The target is a bacterial DNA-binding protein.

Target sequence: MVSTAFADVLESVREAGTSRFSATNVADALGLQYQDLATLAGVHRNTLRTHPESPRLQAALRELMRVLSAATVVQPDTARAFFMVKNEPIPAFHHKTLLQLVQEGRTDDAIDYLESISAGFTG

Starting binder sequence: MFEGLSASDRFLADQQEAEFDDFLEEQRRRGPGTLSEYEARFAAETLPDASPAERRIMRLFLRYLRERGGVDAAAAKRIIAEFRASQ

Structure prediction before any mutation:
Amino acid sequence: MVSTAFADVLESVREAGTSRFSATNVADALGLQYQDLATLAGVHRNTLRTHPESPRLQAALRELMRVLSAATVVQPDTARAFFMVKNEPIPAFHHKTLLQLVQEGRTDDAIDYLESISAGFTG
Amino acid sequence: MFEGLSASDRFLADQQEAEFDDFLEEQRRRGPGTLSEYEARFAAETLPDASPAERRIMRLFLRYLRERGGVDAAAAKRIIAEFRASQ
Repeated sequence: MVSTAFADVLESVREAGTSRFSATNVADALGLQYQDLATLAGVHRNTLRTHPESPRLQAALRELMRVLSAATVVQPDTARAFFMVKNEPIPAFHHKTLLQLVQEGRTDDAIDYLESISAGFTG
Repeated sequence: MFEGLSASDRFLADQQEAEFDDFLEEQRRRGPGTLSEYEARFAAETLPDASPAERRIMRLFLRYLRERGGVDAAAAKRIIAEFRASQ
């Protein structure tokens, strides 16, 4: 069984030949519906295809990928890491998921949490 | 680029490196220019939407390029390639 490294996922979600993220590829990698990704980014669903370069959209995609990068340190299996980010409630955040923290503009809180547990700390 | 970066900071550095490399390729096709000119244009396009973490990493990245003698696009791309090879 071969786990996919985060670097491979990162390359797969970029638009070909560019550093820009494809919103639909990111949504597909996370298993998110396109409407849910659009809502998270604060853009209309049509923006995902018609304005893939939108600064607001790209900023949201960078925040998601940033959280995913930290999550794969905790869970090296990228499919399981993405499932955790999307679905695992965190008691310290009133049972919100990491994805919900990103939706609320609390990406740094999500990163701090992931980094604290990846360092092997109990606190 | 920087020792001891967390995974999330390394992601930001890698992404900014990739974005700046794309930007430099576009600028190189337009003719010669200085790294300072390219840095100013790149910053103007990215800082308005940058998070505090992204701004912190961008400043470290640009300083790294300057300290290594990145005086034009070709020098900057060489420094970036050398850094990638050392990781």

All structures and binding effects described here come from computation, not from measurement.

## Design 1

Problem: How does replacing F with the smaller L, that is, F to L at position 11 in the binder's first helix, affect predicted binding?

Solution: The replacement is expected to reduce affinity. F11 nestles against target F6, L10, F21, M65, R66 and S69, whereas L11 loses F6 and F21. The aromatic ring probably fills this largely nonpolar patch better, and F11 stays.

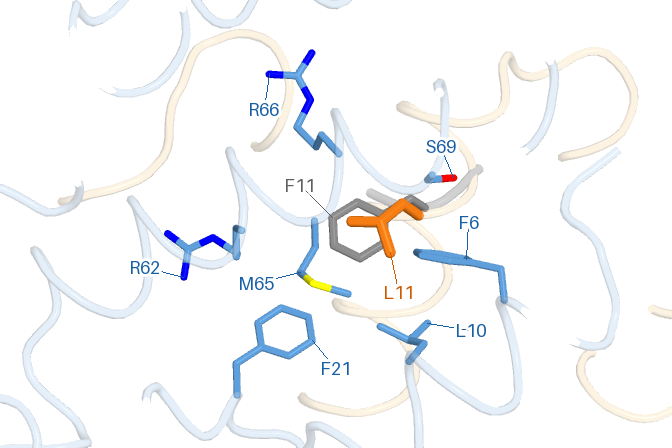
F to L at position 11, with the old side chain in gray, the new in orange, and target residues including F6, L10 and F21 in blue. Only one of the repeated predictions is pictured each time, with dashes for its possible hydrogen bonds; the text goes by what most predictions agree on, which may be fewer bonds.

## Design 2

Problem: What follows from T to N at position 34 (a loop), A to R at position 44 (helix 2) and A to S at position 53 (helix 3)?

Solution: This is a far poorer predicted binder, with no reliable placement on the target. In the parent sequence, T34 and A44 make no lasting target contact and A53 only grazes target R66, so the contacts do not explain the loss.

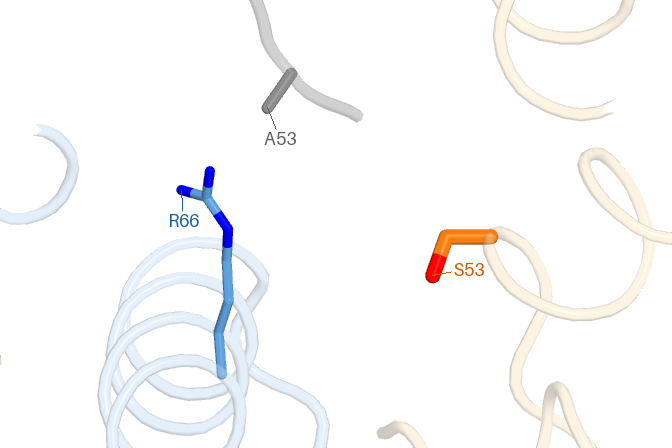
A to S at position 53, overlaid on the parent's pose near target R66.

## Design 3

Problem: Helix 1 receives A to S at position 7 and Q to L at position 15. How does the design fare?

Solution: It is expected to be a weaker binder. Position 7 stays marginal to the interface. L15 lies against target F21 and R62 but cannot reproduce Q15's hydrogen bonds to target R14 and the S19 backbone, a plausible cost, though neither replacement is tested alone.

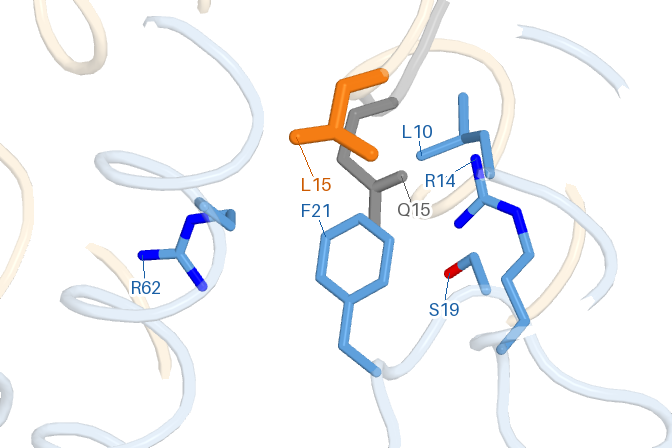
Q to L at position 15, with target R14, S19, F21 and R62.

## Design 4

Problem: What is the effect of Q to M at position 15 with D to L at position 22, both in helix 1?

Solution: The pair is expected to reduce affinity sharply, and no dependable complex emerges. In the parent sequence, Q15 hydrogen-bonds to target R14, and both Q15 and D22 to target S19. Nonpolar side chains presumably leave this target loop without its polar partners.

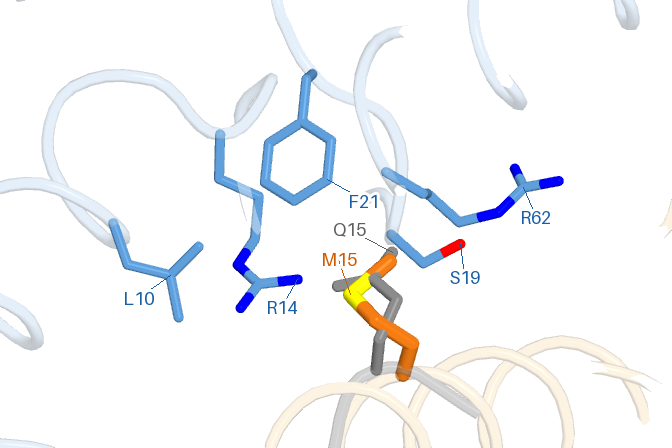
Q to M at position 15, near target R14, S19 and F21.

## Design 5

Problem: How do S to D at position 36 (helix 2) and E to S at position 54 (helix 3) change the prediction?

Solution: They are expected to enhance affinity, and this design becomes the parent sequence. Position 36 has no steady contact with the target. E54 forms a salt bridge with target R62 but sits near the like-charged E63, while S54 only brushes both. Binder S8 also switches its hydrogen bond from target E115 to R66. Relief of repulsion may contribute, but the replacements' effects cannot be separated.

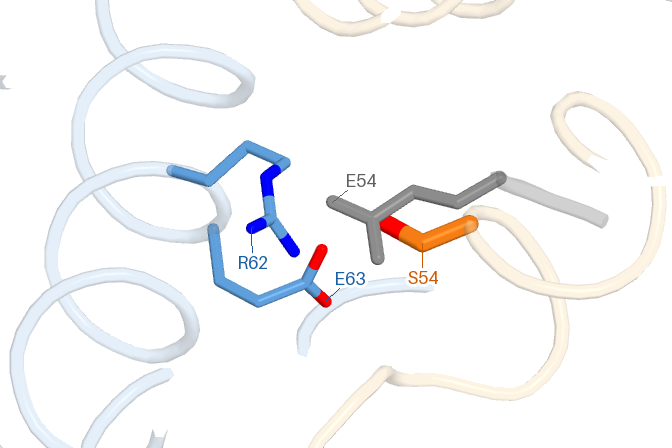
E to S at position 54, beside target R62 and E63.

## Design 6

Problem: Across helices 1 to 3, what comes of Q to A at position 16, T to I at position 46 and S to D at position 54?

Solution: The result is expected to be a much weaker binder. D54 gains a salt bridge with target R62 and I46 skims target P55 and R62, but position 16 loses its faint touch on R62 and binder S8 its hydrogen bond to target R66. No single cause stands out, and an added salt bridge evidently guarantees nothing.

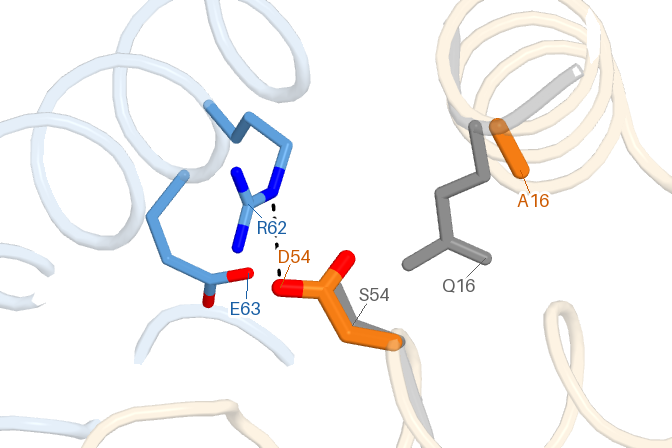
S to D at position 54 and Q to A at position 16, with target R62 and E63.

## Design 7

Problem: What does E to L at position 19, in helix 1, do on its own?

Solution: It gives a far poorer predicted binder, whose position on the target is uncertain. E19 forms a salt bridge with target R62, which uncharged L cannot do. With nothing else replaced, this suggests the charge pair is an important anchor.

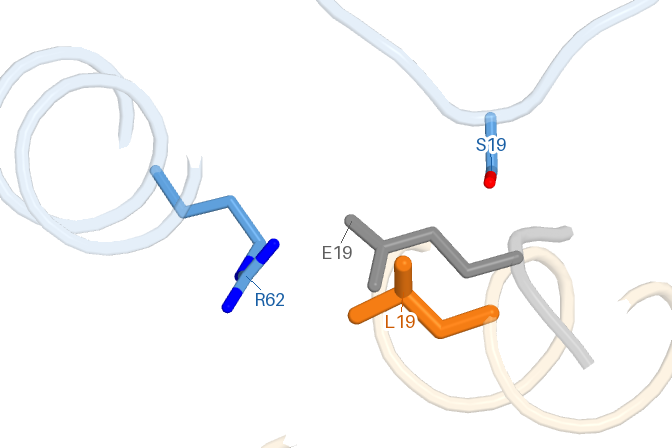
E to L at position 19, near target S19 and R62.

## Design 8

Problem: How does helix 1 respond to S to H at position 8 and F to M at position 11?

Solution: Affinity is expected to fall steeply, and the model settles on no trustworthy arrangement. The parent's small S8 hydrogen-bonds to target R66 and fits against I111, while F11 rests on target L10, M65, R66 and S69. H may crowd the first site, and flexible M may fill the second less well.

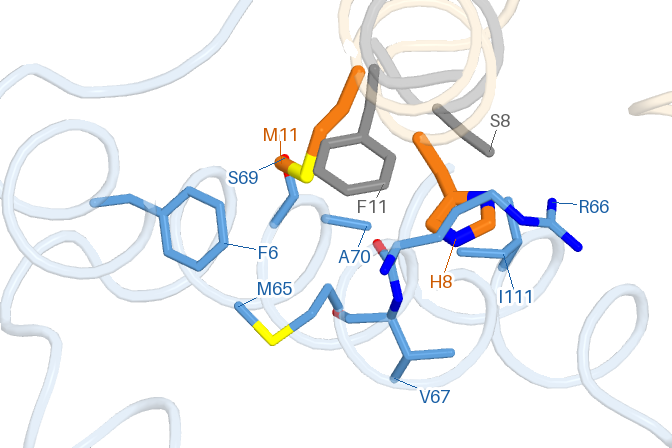
S to H at position 8 and F to M at position 11, overlaid on the parent's pose by target M65, R66, S69 and I111.

## Design 9

Problem: In the same helix, what about S to D at position 8 with L to Q at position 12?

Solution: This design is expected to be a much weaker binder. D8 forms a salt bridge with target R66, but Q12 keeps only R66 of L12's contacts with target R62 and R66. Farther off, binder D49 loses its packing against target P55 and R56, and binder S51 its hydrogen bond to target E63, hinting at an unfavorable shift in seating.

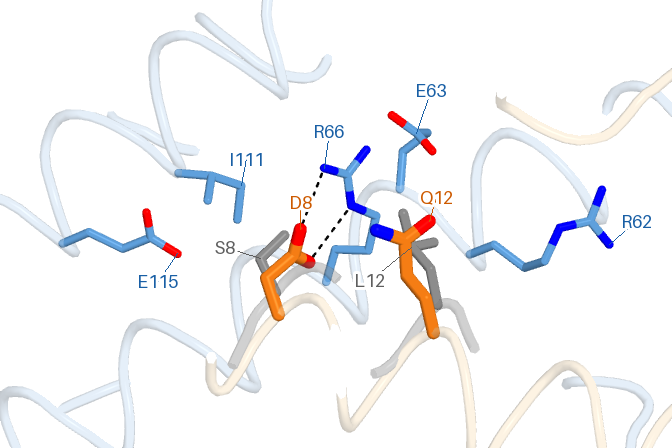
S to D at position 8 and L to Q at position 12, with target R62, R66 and I111.

## Design 10

Problem: Where do Q to S at position 15 and E to W at position 19, a helical turn apart, leave predicted binding?

Solution: They are expected to reduce affinity greatly, and no convincing bound structure results. S is probably too short to reach Q15's partners, target R14 and S19, and bulky W lacks the charge that pairs E19 with target R62.

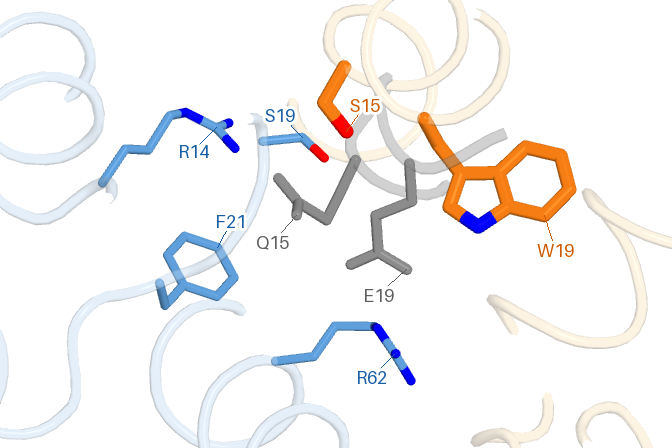
Q to S at position 15 and E to W at position 19, overlaid on the parent's pose near target R14, S19 and R62.

## Design 11

Problem: What happens with D to E at position 49, in helix 2, and S to D at position 51, in the following loop?

Solution: A far poorer predicted binder results. E49 still lies against target P55 and R56 but lacks D49's salt bridge to R56. D51 pairs with target R66, yet puts a negative charge beside target E63, to which S51 hydrogen-bonds. That repulsion and the lost bonds may outweigh the new pairing.

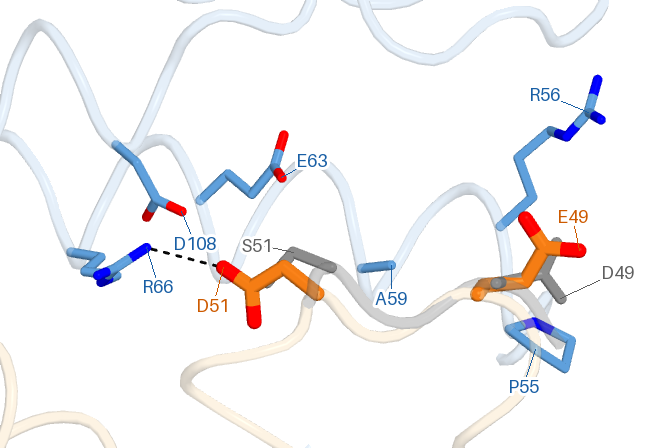
D to E at position 49 and S to D at position 51, with target P55, R56, E63 and R66.

## Design 12

Problem: How does A to M at position 18 (helix 1), with S to E at position 54, compare with the parent sequence?

Solution: Predicted affinity is essentially unchanged, and the parent sequence stays. M18 leans on target R14 and E54 restores the salt bridge to target R62, while binder S8 loses its hydrogen bond to target R66 and binder D49 its packing against target P55 and R56. Gains and losses may cancel, so an acid at position 54 is not always costly.

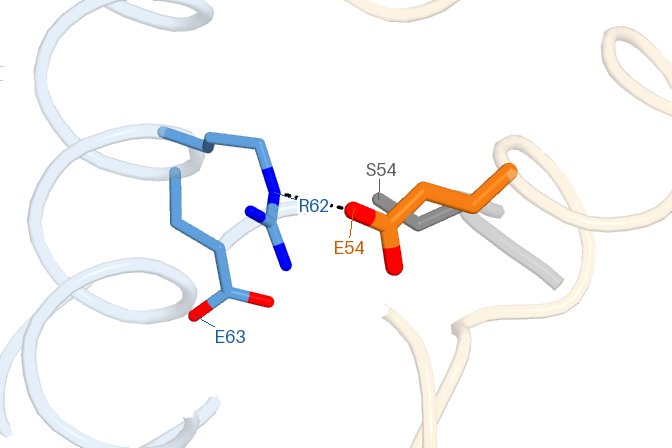
S to E at position 54, beside target R62 and E63.

## Design 13

Problem: What results from Q to F at position 15 together with A to I at position 53?

Solution: The design is expected to be a much weaker binder and cannot be placed with confidence. A53 only skirts target R66 and D108. The likelier cause is F15, which cannot supply Q15's hydrogen bonds to target R14 and S19, although added bulk at position 53 may also matter.

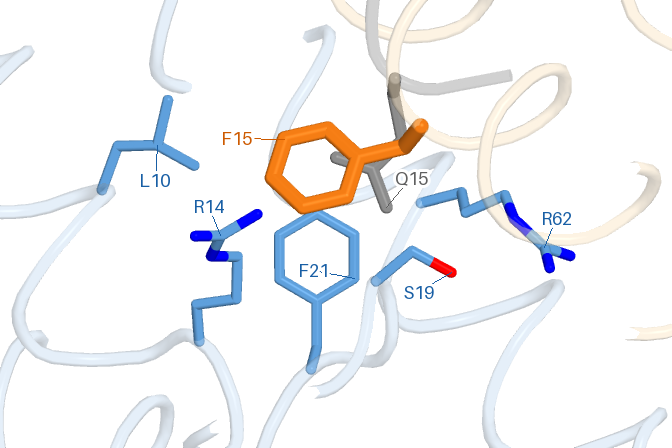
Q to F at position 15, among target R14, S19, F21 and R62.

## Design 14

Problem: Does A to S at position 75, in helix 4, alter predicted binding?

Solution: Yes, it is expected to enhance affinity, and S75 joins the parent sequence. Neither A nor the more polar S makes sustained contact with the target here, so the contacts offer no explanation.

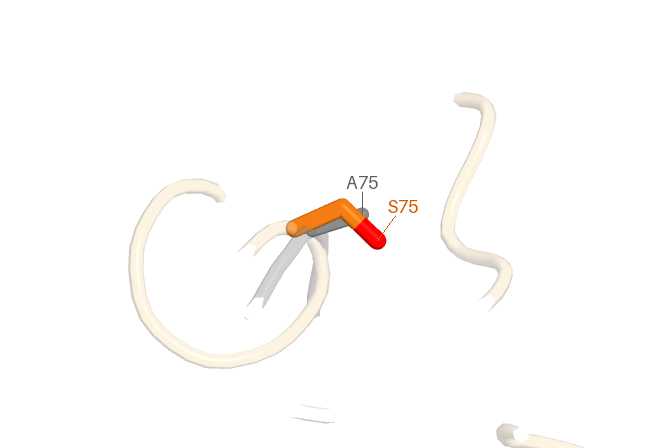
A to S at position 75, with no target residue close enough to be drawn.

## Design 15

Problem: How do A to Q at position 18 and D to L at position 49 perform together?

Solution: They make a far poorer predicted binder. Q18 gains a hydrogen bond to target R14, and L49 reaches target A59 as well as P55 and R56. However, binder S8 and S51 lose their hydrogen bonds to target R66 and E63, respectively. Those losses, or removing an acid beside the positive R56, may be responsible.

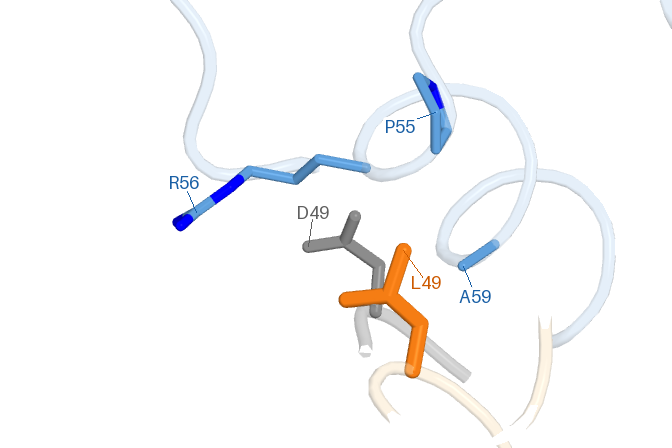
D to L at position 49, with target P55, R56 and A59.

## Design 16

Problem: Helix 1 takes Q to Y at position 15 and A to N at position 18. What is predicted?

Solution: A large drop in affinity is expected, with no well-defined binding arrangement. A18 has only a glancing contact with target S19. Y can hydrogen-bond, but its rigid ring probably cannot mimic Q15's fit to target R14, S19 and F21.

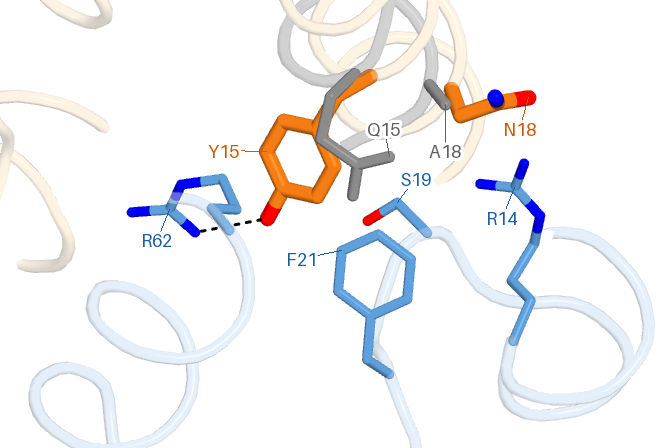
Q to Y at position 15 and A to N at position 18, near target R14, S19 and F21.

## Design 17

Problem: What do Q to E at position 16 and A to T at position 18, also in helix 1, bring about?

Solution: They are expected to reduce affinity markedly. E16, like Q16, hardly reaches target R62 and forms no salt bridge, while T18 settles against target S19. Binder S8 trades its hydrogen bond to target R66 for one to E115, and binder Q15 parts from target R62. These small shifts do not readily explain so large a loss.

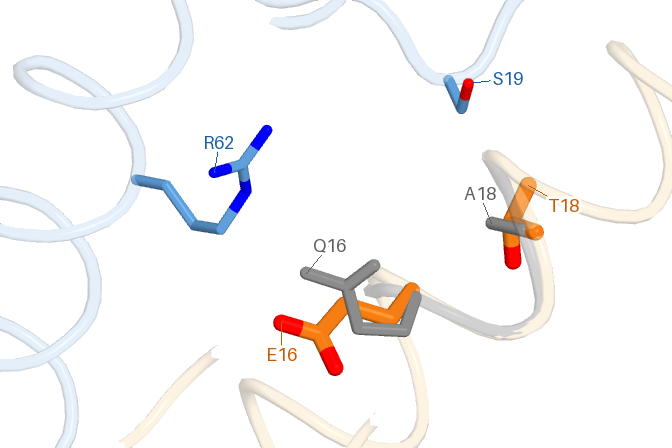
Q to E at position 16 and A to T at position 18, with target S19 and R62.

## Design 18

Problem: What is the outcome of Q to F at position 16 plus, in helix 2, A to E at position 40 and T to I at position 46?

Solution: This is a better predicted binder and becomes the parent sequence. F16 rests against target R62, plausibly because an aromatic face suits that flat, charged side chain. E40 makes no lasting contact, and I46 lightly touches target P55 and R62. None of the replacements can be credited individually.

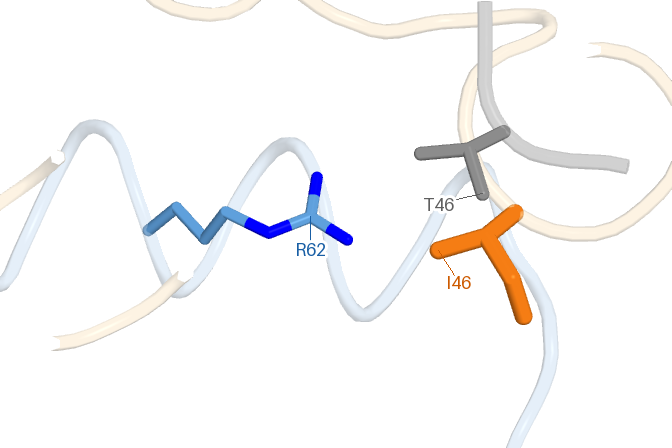
T to I at position 46, near target R62.

## Design 19

Problem: In helix 1, how do F to Q at position 16 and E to S at position 17 fare?

Solution: The design is expected to be a stronger binder, and both replacements are kept. Q16 maintains the contact with target R62, so a ring is not required there. Position 17 stays off the target, but binder L12 now meets target R62, and binder I46 and D49 press against target P55. A snugger overall fit may explain the gain.

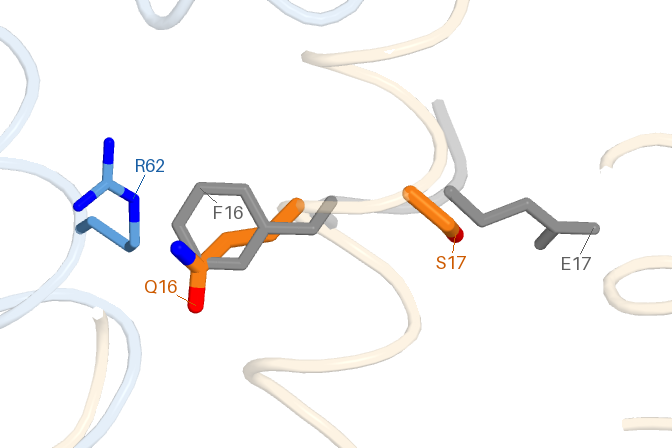
F to Q at position 16 and E to S at position 17, with target R62.

## What the target wants

Design 19 is the best overall and is expected to be a much stronger binder than the start. It carries the new residues S17, D36, E40, I46, S54 and S75.

Final binder sequence: MFEGLSASDRFLADQQSAEFDDFLEEQRRRGPGTLDEYEERFAAEILPDASPASRRIMRLFLRYLRERGGVDAASAKRIIAEFRASQ

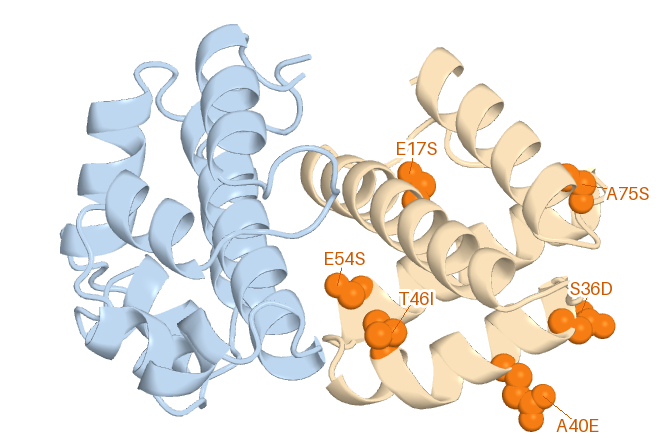
The whole final complex, with the target pale blue, the binder pale orange and side chains that differ from the start as orange spheres.

The predictions favor an interface carried by helix 1. It needs a small hydrogen-bonding S8 beside target R66 and I111, an aromatic F11 against target L10 and M65, and a nonpolar L12 along target R62 and R66. Farther along, they favor polar partners: Q15 for target R14 and S19, acidic E19 for target R62, and D22 for target S19. Of these binder residues, only F11 and E19 are tested by lone replacements.

At the edges, the best predicted binder sets I46 and D49 against target P55, and uses small, neutral S51 and S54 to hydrogen-bond with target E63 and R62, respectively. The predictions argue against swapping F11 for L, replacing Q15, making position 19 or 22 nonpolar, or placing an acid at position 51. They also caution against adding a salt bridge at the expense of existing contacts.